A tryptophan on a loop marks this site on a glutaredoxin family protein from Raineyella. Two leucines add nonpolar surface, while a histidine, an arginine and two aspartates offer polar partners.

Target sequence: MTPRWIPRWGRGDAPSAGSEEHAGGTPTGARVRVLSRVGCHLCDDLLVVVDEVCRRRQEAYDVTDVDDDPALRARYGDLVPVVFVDGAQFATWRVDAAALDAALSQPRQGVR

Starting minibinder, 81 residues: SDKEEIIRILREILNILEEELRRNPGDQMLISTIDFIYYFIEDIRNGRDFDWYVSPLRYIRRKYPGVREKISRVLELIRRQ

In silico complex, binder last:
Amino acid sequence: MTPRWIPRWGRGDAPSAGSEEHAGGTPTGARVRVLSRVGCHLCDDLLVVVDEVCRRRQEAYDVTDVDDDPALRARYGDLVPVVFVDGAQFATWRVDAAALDAALSQPRQGVR
Amino acid sequence: SDKEEIIRILREILNILEEELRRNPGDQMLISTIDFIYYFIEDIRNGRDFDWYVSPLRYIRRKYPGVREKISRVLELIRRQ
Repeated sequence: MTPRWIPRWGRGDAPSAGSEEHAGGTPTGARVRVLSRVGCHLCDDLLVVVDEVCRRRQEAYDVTDVDDDPALRARYGDLVPVVFVDGAQFATWRVDAAALDAALSQPRQGVR
Repeated sequence: SDKEEIIRILREILNILEEELRRNPGDQMLISTIDFIYYFIEDIRNGRDFDWYVSPLRYIRRKYPGVREKISRVLELIRRQ
């Protein structure tokens, strides 16, 4: 029988829960997260699409400045802007409104 | 002109990447890259500033060896703008 319980904290045993937010998760539980950069018109153009689709779907989204987090800057700086949906990287540089709309029409994958 | 040359090279890159996408139709990074290049061509035609495209182009150059020289040529032409 596979154990149903995993130790909450253990070095080398299981990952820490809630100590660090991964790039796809949001602090508010919004389904959509955008990694962006100040003054970036490529980012601004993408955010127009994200805002439009999310408003239509009544979904919240978070915007994170990658330059405020050295780990995000190192990992995603060349990919900005990046869209995450339900914790998974969905698009970079551009986003298709119909594709994002279709993704948000599906049930959340258990991530709030 | 340098803009016409940039667009010509970007179309050559599209041909290469679209062929790769036909062989890997679910590759999301390829889809994003192709969408980015189409968008960049339109921004060149509309006279938009190129500064924000340099970093994505460097990423694409690292990711796709088959377009490396063409991307380097585009980056060189952008520097002359």

All structures and binding outcomes here come from computation, not experiment.

At the start, binder residues M29, F36, P56, Y59 and I60 gather around target W93. The binder's Y39 and R48 meet target D45, and its R62 pairs with target D78. Each variant is made from the current lead, initially this design, and compared with it.

## Variant 1: F36W

F36W, in binder helix 2, comes out far behind in the prediction. The new ring still rests against target W93, but binder I60 loses its contact there. The larger indole may crowd the cluster around that tryptophan.

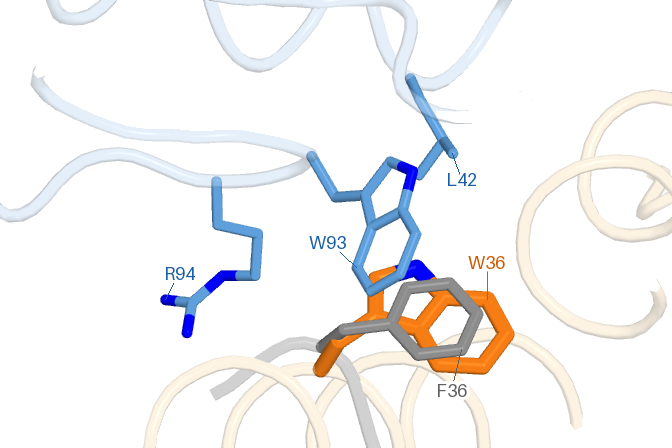
F36W beside target L42, W93 and R94, with the old side chain gray, the new one orange and target residues blue. The close-ups each come from a single predicted structure, whose polar contacts are dashed; the text goes by what most predictions agree on, which may be fewer bonds.

## Variant 2: R62K

R62K, in helix 3, is predicted to be neutral and is not kept. Arginine forms a salt bridge with target D78, whereas lysine hardly reaches it. This bridge seems dispensable, at least while a positive charge remains nearby.

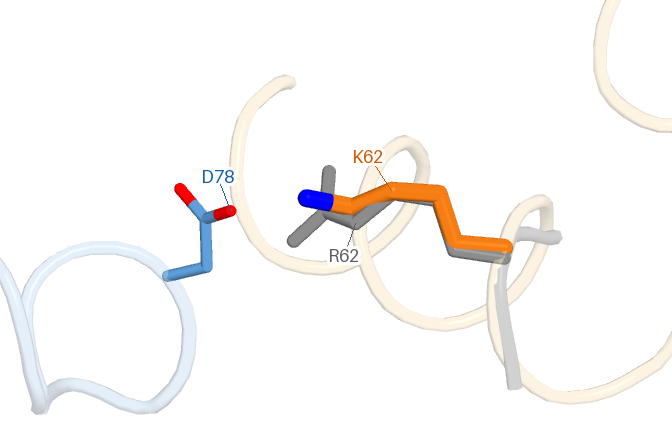
R62K beside target D78.

## Variant 3: D35F

With D35F in helix 2, predicted affinity falls. Aspartate lies against target R94, and phenylalanine also reaches W5, V95 and D96. The pose shifts: binder D43 gains a salt bridge to R94, but binder Y39 leaves target L42 and D45. The added contacts apparently do not repay that loss.

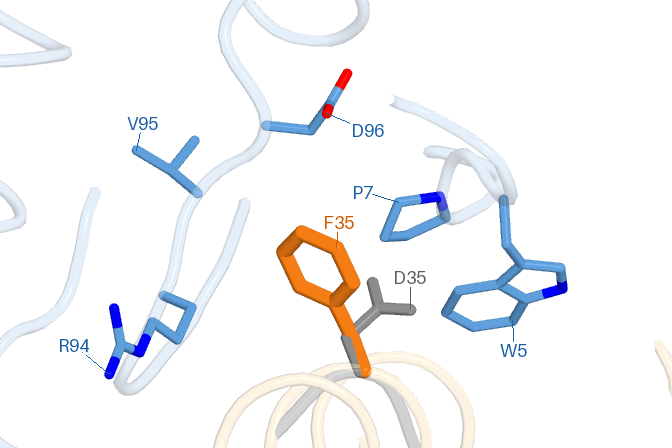
D35F near target W5, R94, V95 and D96, with the old binder laid onto the new pose.

## Variant 4: Y39A and R62I

Combining Y39A in helix 2 with R62I scores below the current lead. Alanine keeps contact with target R94 but gives up L42 and the hydrogen bond to D45. Isoleucine cannot pair with target D78, and binder M29 slips off target L79. Either change could be responsible.

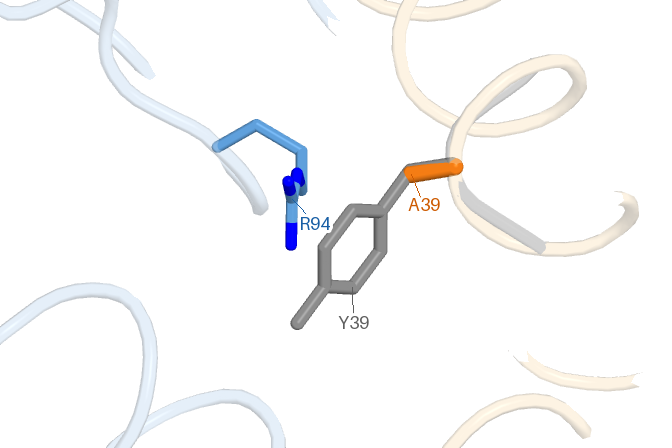
Y39A near target R94, with the old binder laid onto the new pose.

## Variant 5: F36M

F36M is predicted to be deleterious. Methionine still touches target W93, and binder W52 gains target L42, but binder Y39 loses L42 and D45. Together with F36W, this suggests that the phenyl ring fits better than either a larger ring or a flexible chain.

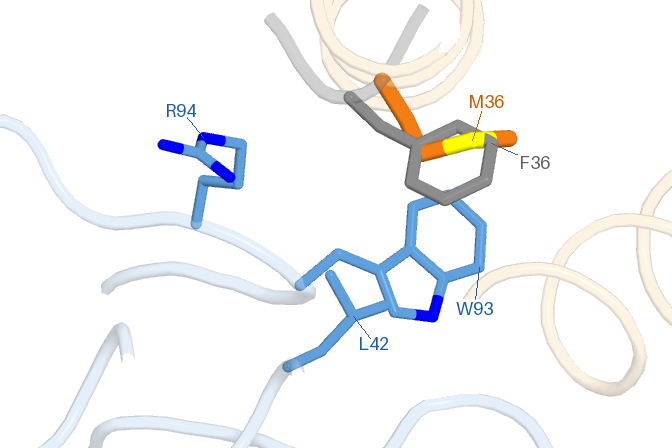
F36M beside target L42, W93 and R94.

## Variant 6: Y39W

Predicted affinity falls sharply with Y39W. Tyrosine spans target L42, D45 and R94, whereas tryptophan lies against R94 and V95. Binder D43 gains a salt bridge to R94, but binder W52 loses target R37 and its hydrogen bond to the G39 backbone. The bulkier ring seems to unsettle this side of the interface.

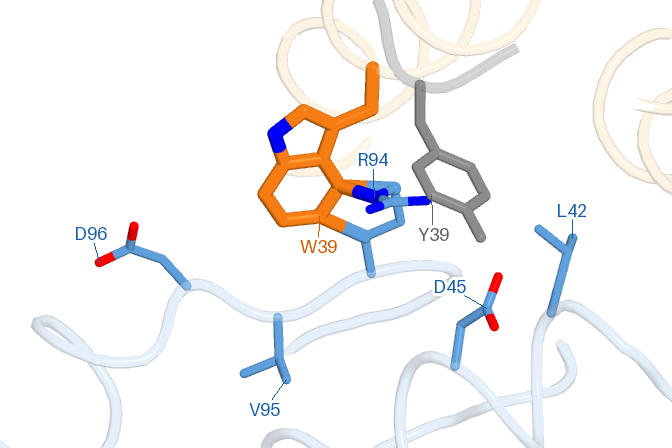
Y39W among target L42, D45, R94 and V95.

## Variant 7: D35N and Y39K

D35N with Y39K comes out ahead in the prediction and becomes the current lead. Lysine keeps tyrosine's contacts with target L42, D45 and R94, and replaces the hydrogen bond to D45 with a salt bridge. Asparagine only grazes R94, and binder M29 loses target L79. Lysine's hydrocarbon stem and charged tip plausibly suit a leucine beside an aspartate, though neither change is tested alone.

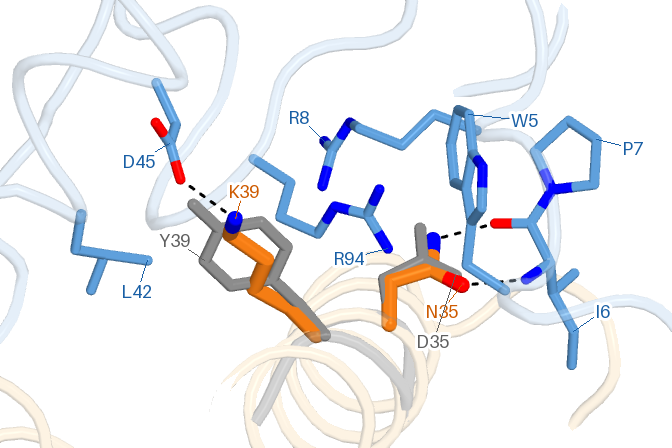
Y39K and D35N near target L42, D45 and R94, with the old binder laid onto the new pose.

## Variant 8: R48I

R48I, in the loop between helices 2 and 3, scores far below the current lead. Arginine lies along target H41 and forms a salt bridge with D45. The shorter, uncharged isoleucine scarcely meets H41 and cannot make the bridge, which probably explains the drop.

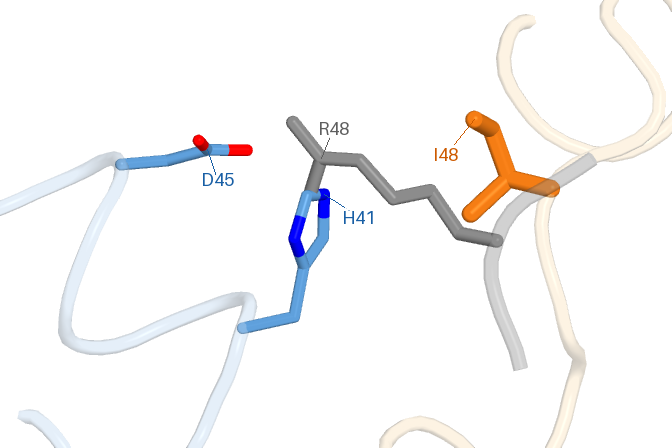
R48I beside target H41 and D45.

## Variant 9: S55G

Predicted affinity rises with S55G, in helix 3, and the change is carried forward. Serine touches target D78 and hydrogen bonds to it, while glycine makes almost no contact. The contacts do not explain the gain, but they show that a modelled hydrogen bond can be expendable.

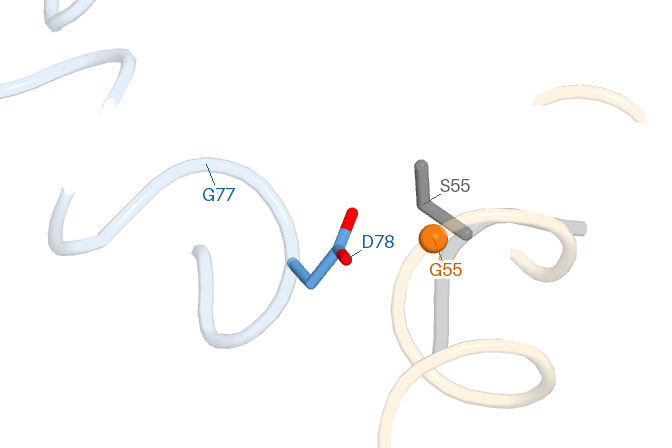
S55G beside target G77 and D78.

## Variant 10: N35D and Y59F

N35D, paired with Y59F in helix 3, comes out behind in the prediction. Aspartate keeps the backbone hydrogen bond that asparagine now makes with target R94 and adds a salt bridge. Phenylalanine retains target L79 and W93 but loses D78, and binder M29 leaves target T92. An extra salt bridge does not ensure improvement, although the two changes cannot be judged separately.

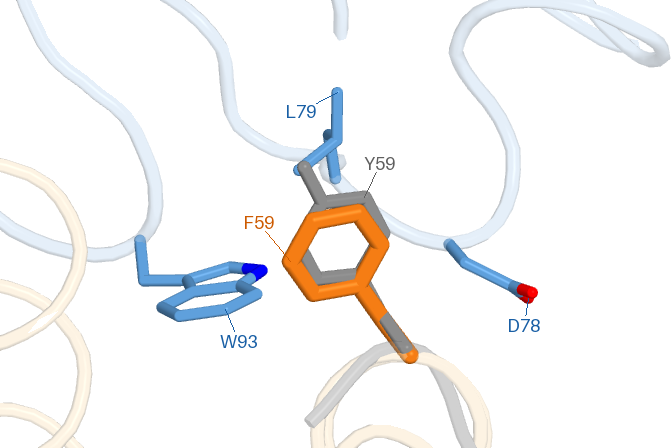
Y59F beside target D78, L79 and W93.

## Variant 11: N35A and R48Y

Predicted affinity decreases when N35A accompanies R48Y. Position 35 loses its backbone hydrogen bond with target R94. Tyrosine still leans on target H41, but lacks arginine's hydrogen bond to it and salt bridge to D45. Binder W52 also loses H41. As with R48I, the missing arginine is a likely cause, though N35A may contribute.

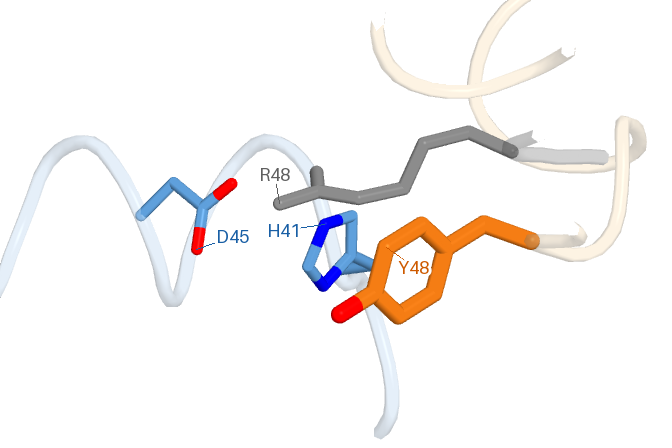
R48Y beside target H41 and D45.

## Variant 12: K39Y and P56F

K39Y, together with P56F in helix 3, scores far below the current lead. Beforehand, lysine pairs with target D45 and proline sits against W93. The variant cannot be placed reliably on the target, so its contacts are unknown. Since the starting design accommodates Y39, suspicion falls on the bulky phenylalanine, without proof.

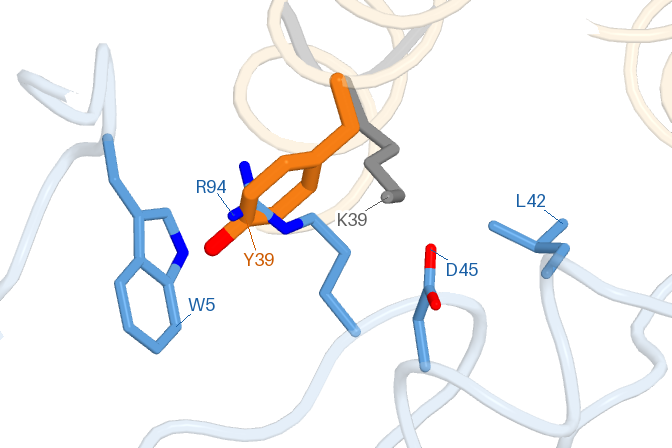
K39Y near target L42, D45 and R94, with the variant laid onto the earlier design's pose.

## Variant 13: M29E

M29E, in helix 2, is predicted to be strongly deleterious. Methionine nestles against target T92 and W93, whereas glutamate finds no stable contact. A carboxylate is costly to remove from water and probably suits this largely nonpolar patch poorly.

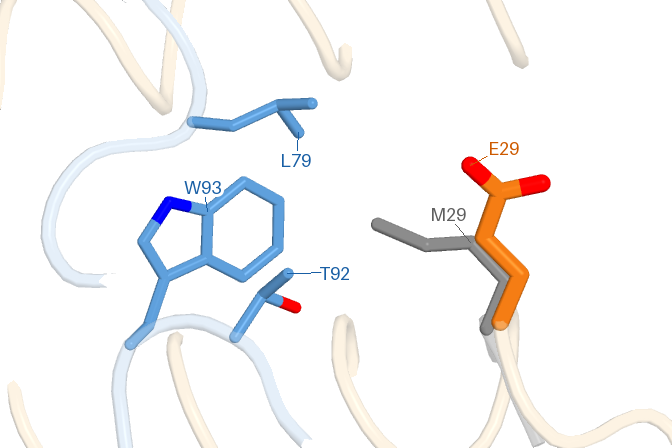
M29E beside target L79, T92 and W93.

## Variant 14: Y53L

With Y53L in helix 3, predicted affinity falls steeply. Tyrosine covers target H41 and L42, but leucine holds neither. The pose shifts, and although binder W52 picks up L42, binder K39 loses both L42 and its salt bridge to target D45. The aromatic ring may help seat the binder so that this pair can form.

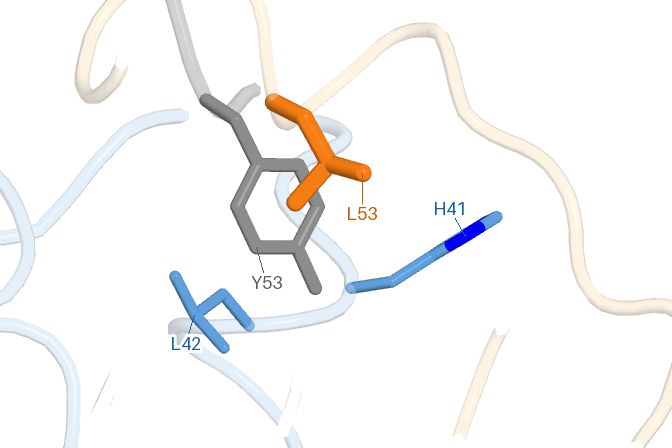
Y53L beside target H41 and L42.

## Variant 15: N35F and R58N

N35F, combined with R58N in helix 3, comes out far behind in the prediction. Phenylalanine rests on target R94 without asparagine's backbone hydrogen bond. Position 58 only brushes target D78 before and after. The lost bond or the lost positive charge could matter, but the contacts hardly explain so large a fall.

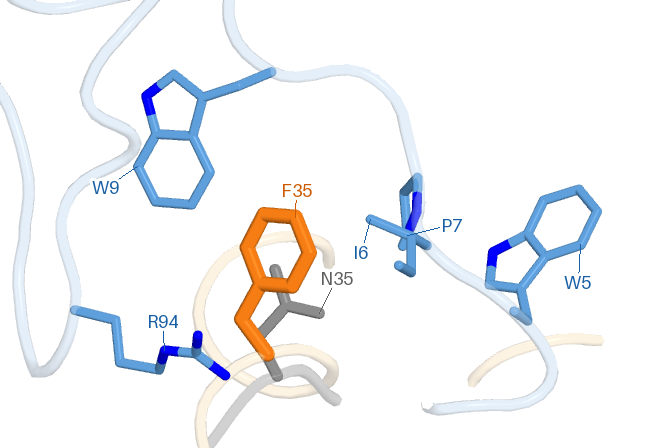
N35F near target W5, W9 and R94.

## Variant 16: Y38N and R62Q

Predicted affinity decreases greatly with Y38N, in helix 2, and R62Q. The first removes a marginal contact with target R94, and the second the salt bridge to D78. Unlike R62K, glutamine also removes the positive charge. That may matter, as may placing asparagine, a poor helix former, at position 38.

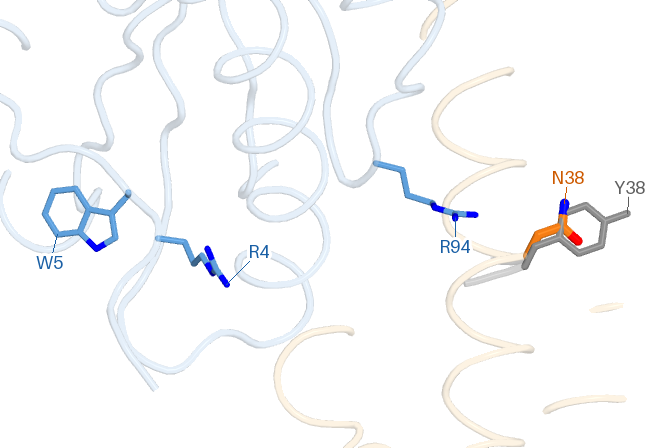
Y38N near target R4, W5 and R94.

## Variant 17: N35S and Y38E

The variant carrying N35S and Y38E scores below the current lead. Serine preserves the backbone hydrogen bond with target R94 and adds another hydrogen bond, while glutamate loses tyrosine's faint contact there. These small differences leave the decline unexplained.

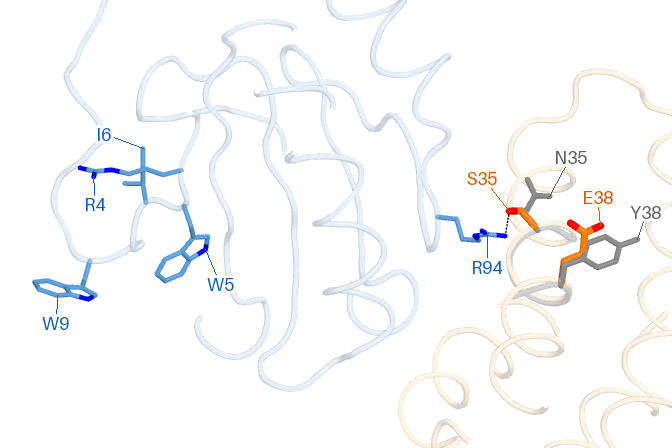
N35S and Y38E near target R4, W5 and R94.

## Variant 18: N35E and K39T

Together, N35E and K39T are predicted to be highly deleterious. Position 35 loses its backbone hydrogen bond with target R94. Threonine hydrogen bonds to R94 but abandons target L42 and D45. Like Y39A and Y39W, this suggests that position 39 needs to reach that pair, though N35E may share the cost.

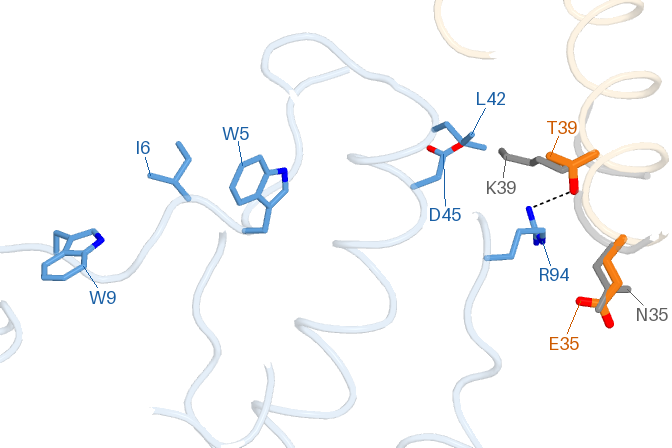
K39T and N35E near target L42, D45 and R94.

## Variant 19: W52P

Predicted affinity increases with W52P, in helix 3, and the change is kept. Tryptophan spreads over target R37, G39, C40 and H41 and hydrogen bonds to the G39 backbone. Proline touches only C40 and H41, so a larger footprint cannot explain the gain. Proline is often well suited to the start of a helix and may steady the adjoining loop that carries binder R48.

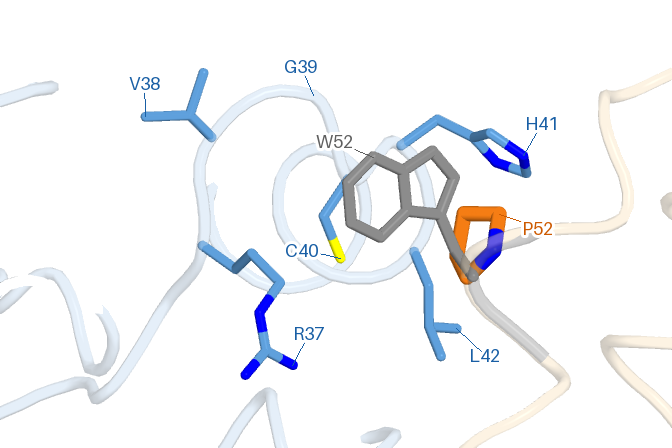
W52P beside target R37, G39, C40 and H41.

## What the target wants

The best design overall carries D35N, Y39K, W52P and S55G. It comes out far ahead of the start in the prediction, with a confidently modelled interface.

Final sequence: SDKEEIIRILREILNILEEELRRNPGDQMLISTINFIYKFIEDIRNGRDFDPYVGPLRYIRRKYPGVREKISRVLELIRRQ

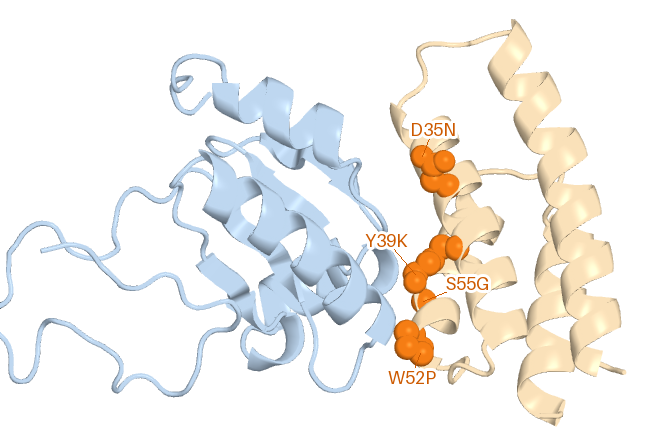
The final complex, with the target pale blue, the binder pale orange and side chains that differ from the start as orange spheres.

The predictions favor a closely fitted nonpolar cluster around target W93, built from binder M29, F36, P56, Y59 and I60. Phenylalanine is the best of the residues tried at 36. At target H41, L42 and D45, they favor an aromatic Y53 and long, positive side chains at binder positions 39 and 48. Binder R58 and R62 both pair with target D78 in the final model, although lysine serves about equally at 62.

Elsewhere, modest side chains do well in the predictions: proline at 52, glycine at 55 and, alongside K39, asparagine at 35. The changes to avoid are a negative charge at 29, tryptophan at 36 or 39, phenylalanine at 35, branched aliphatic replacements at 48 or 53, and possibly bulk at 56. Preserving the fit around target W93 and the reach to D45 appears to matter more than adding contacts.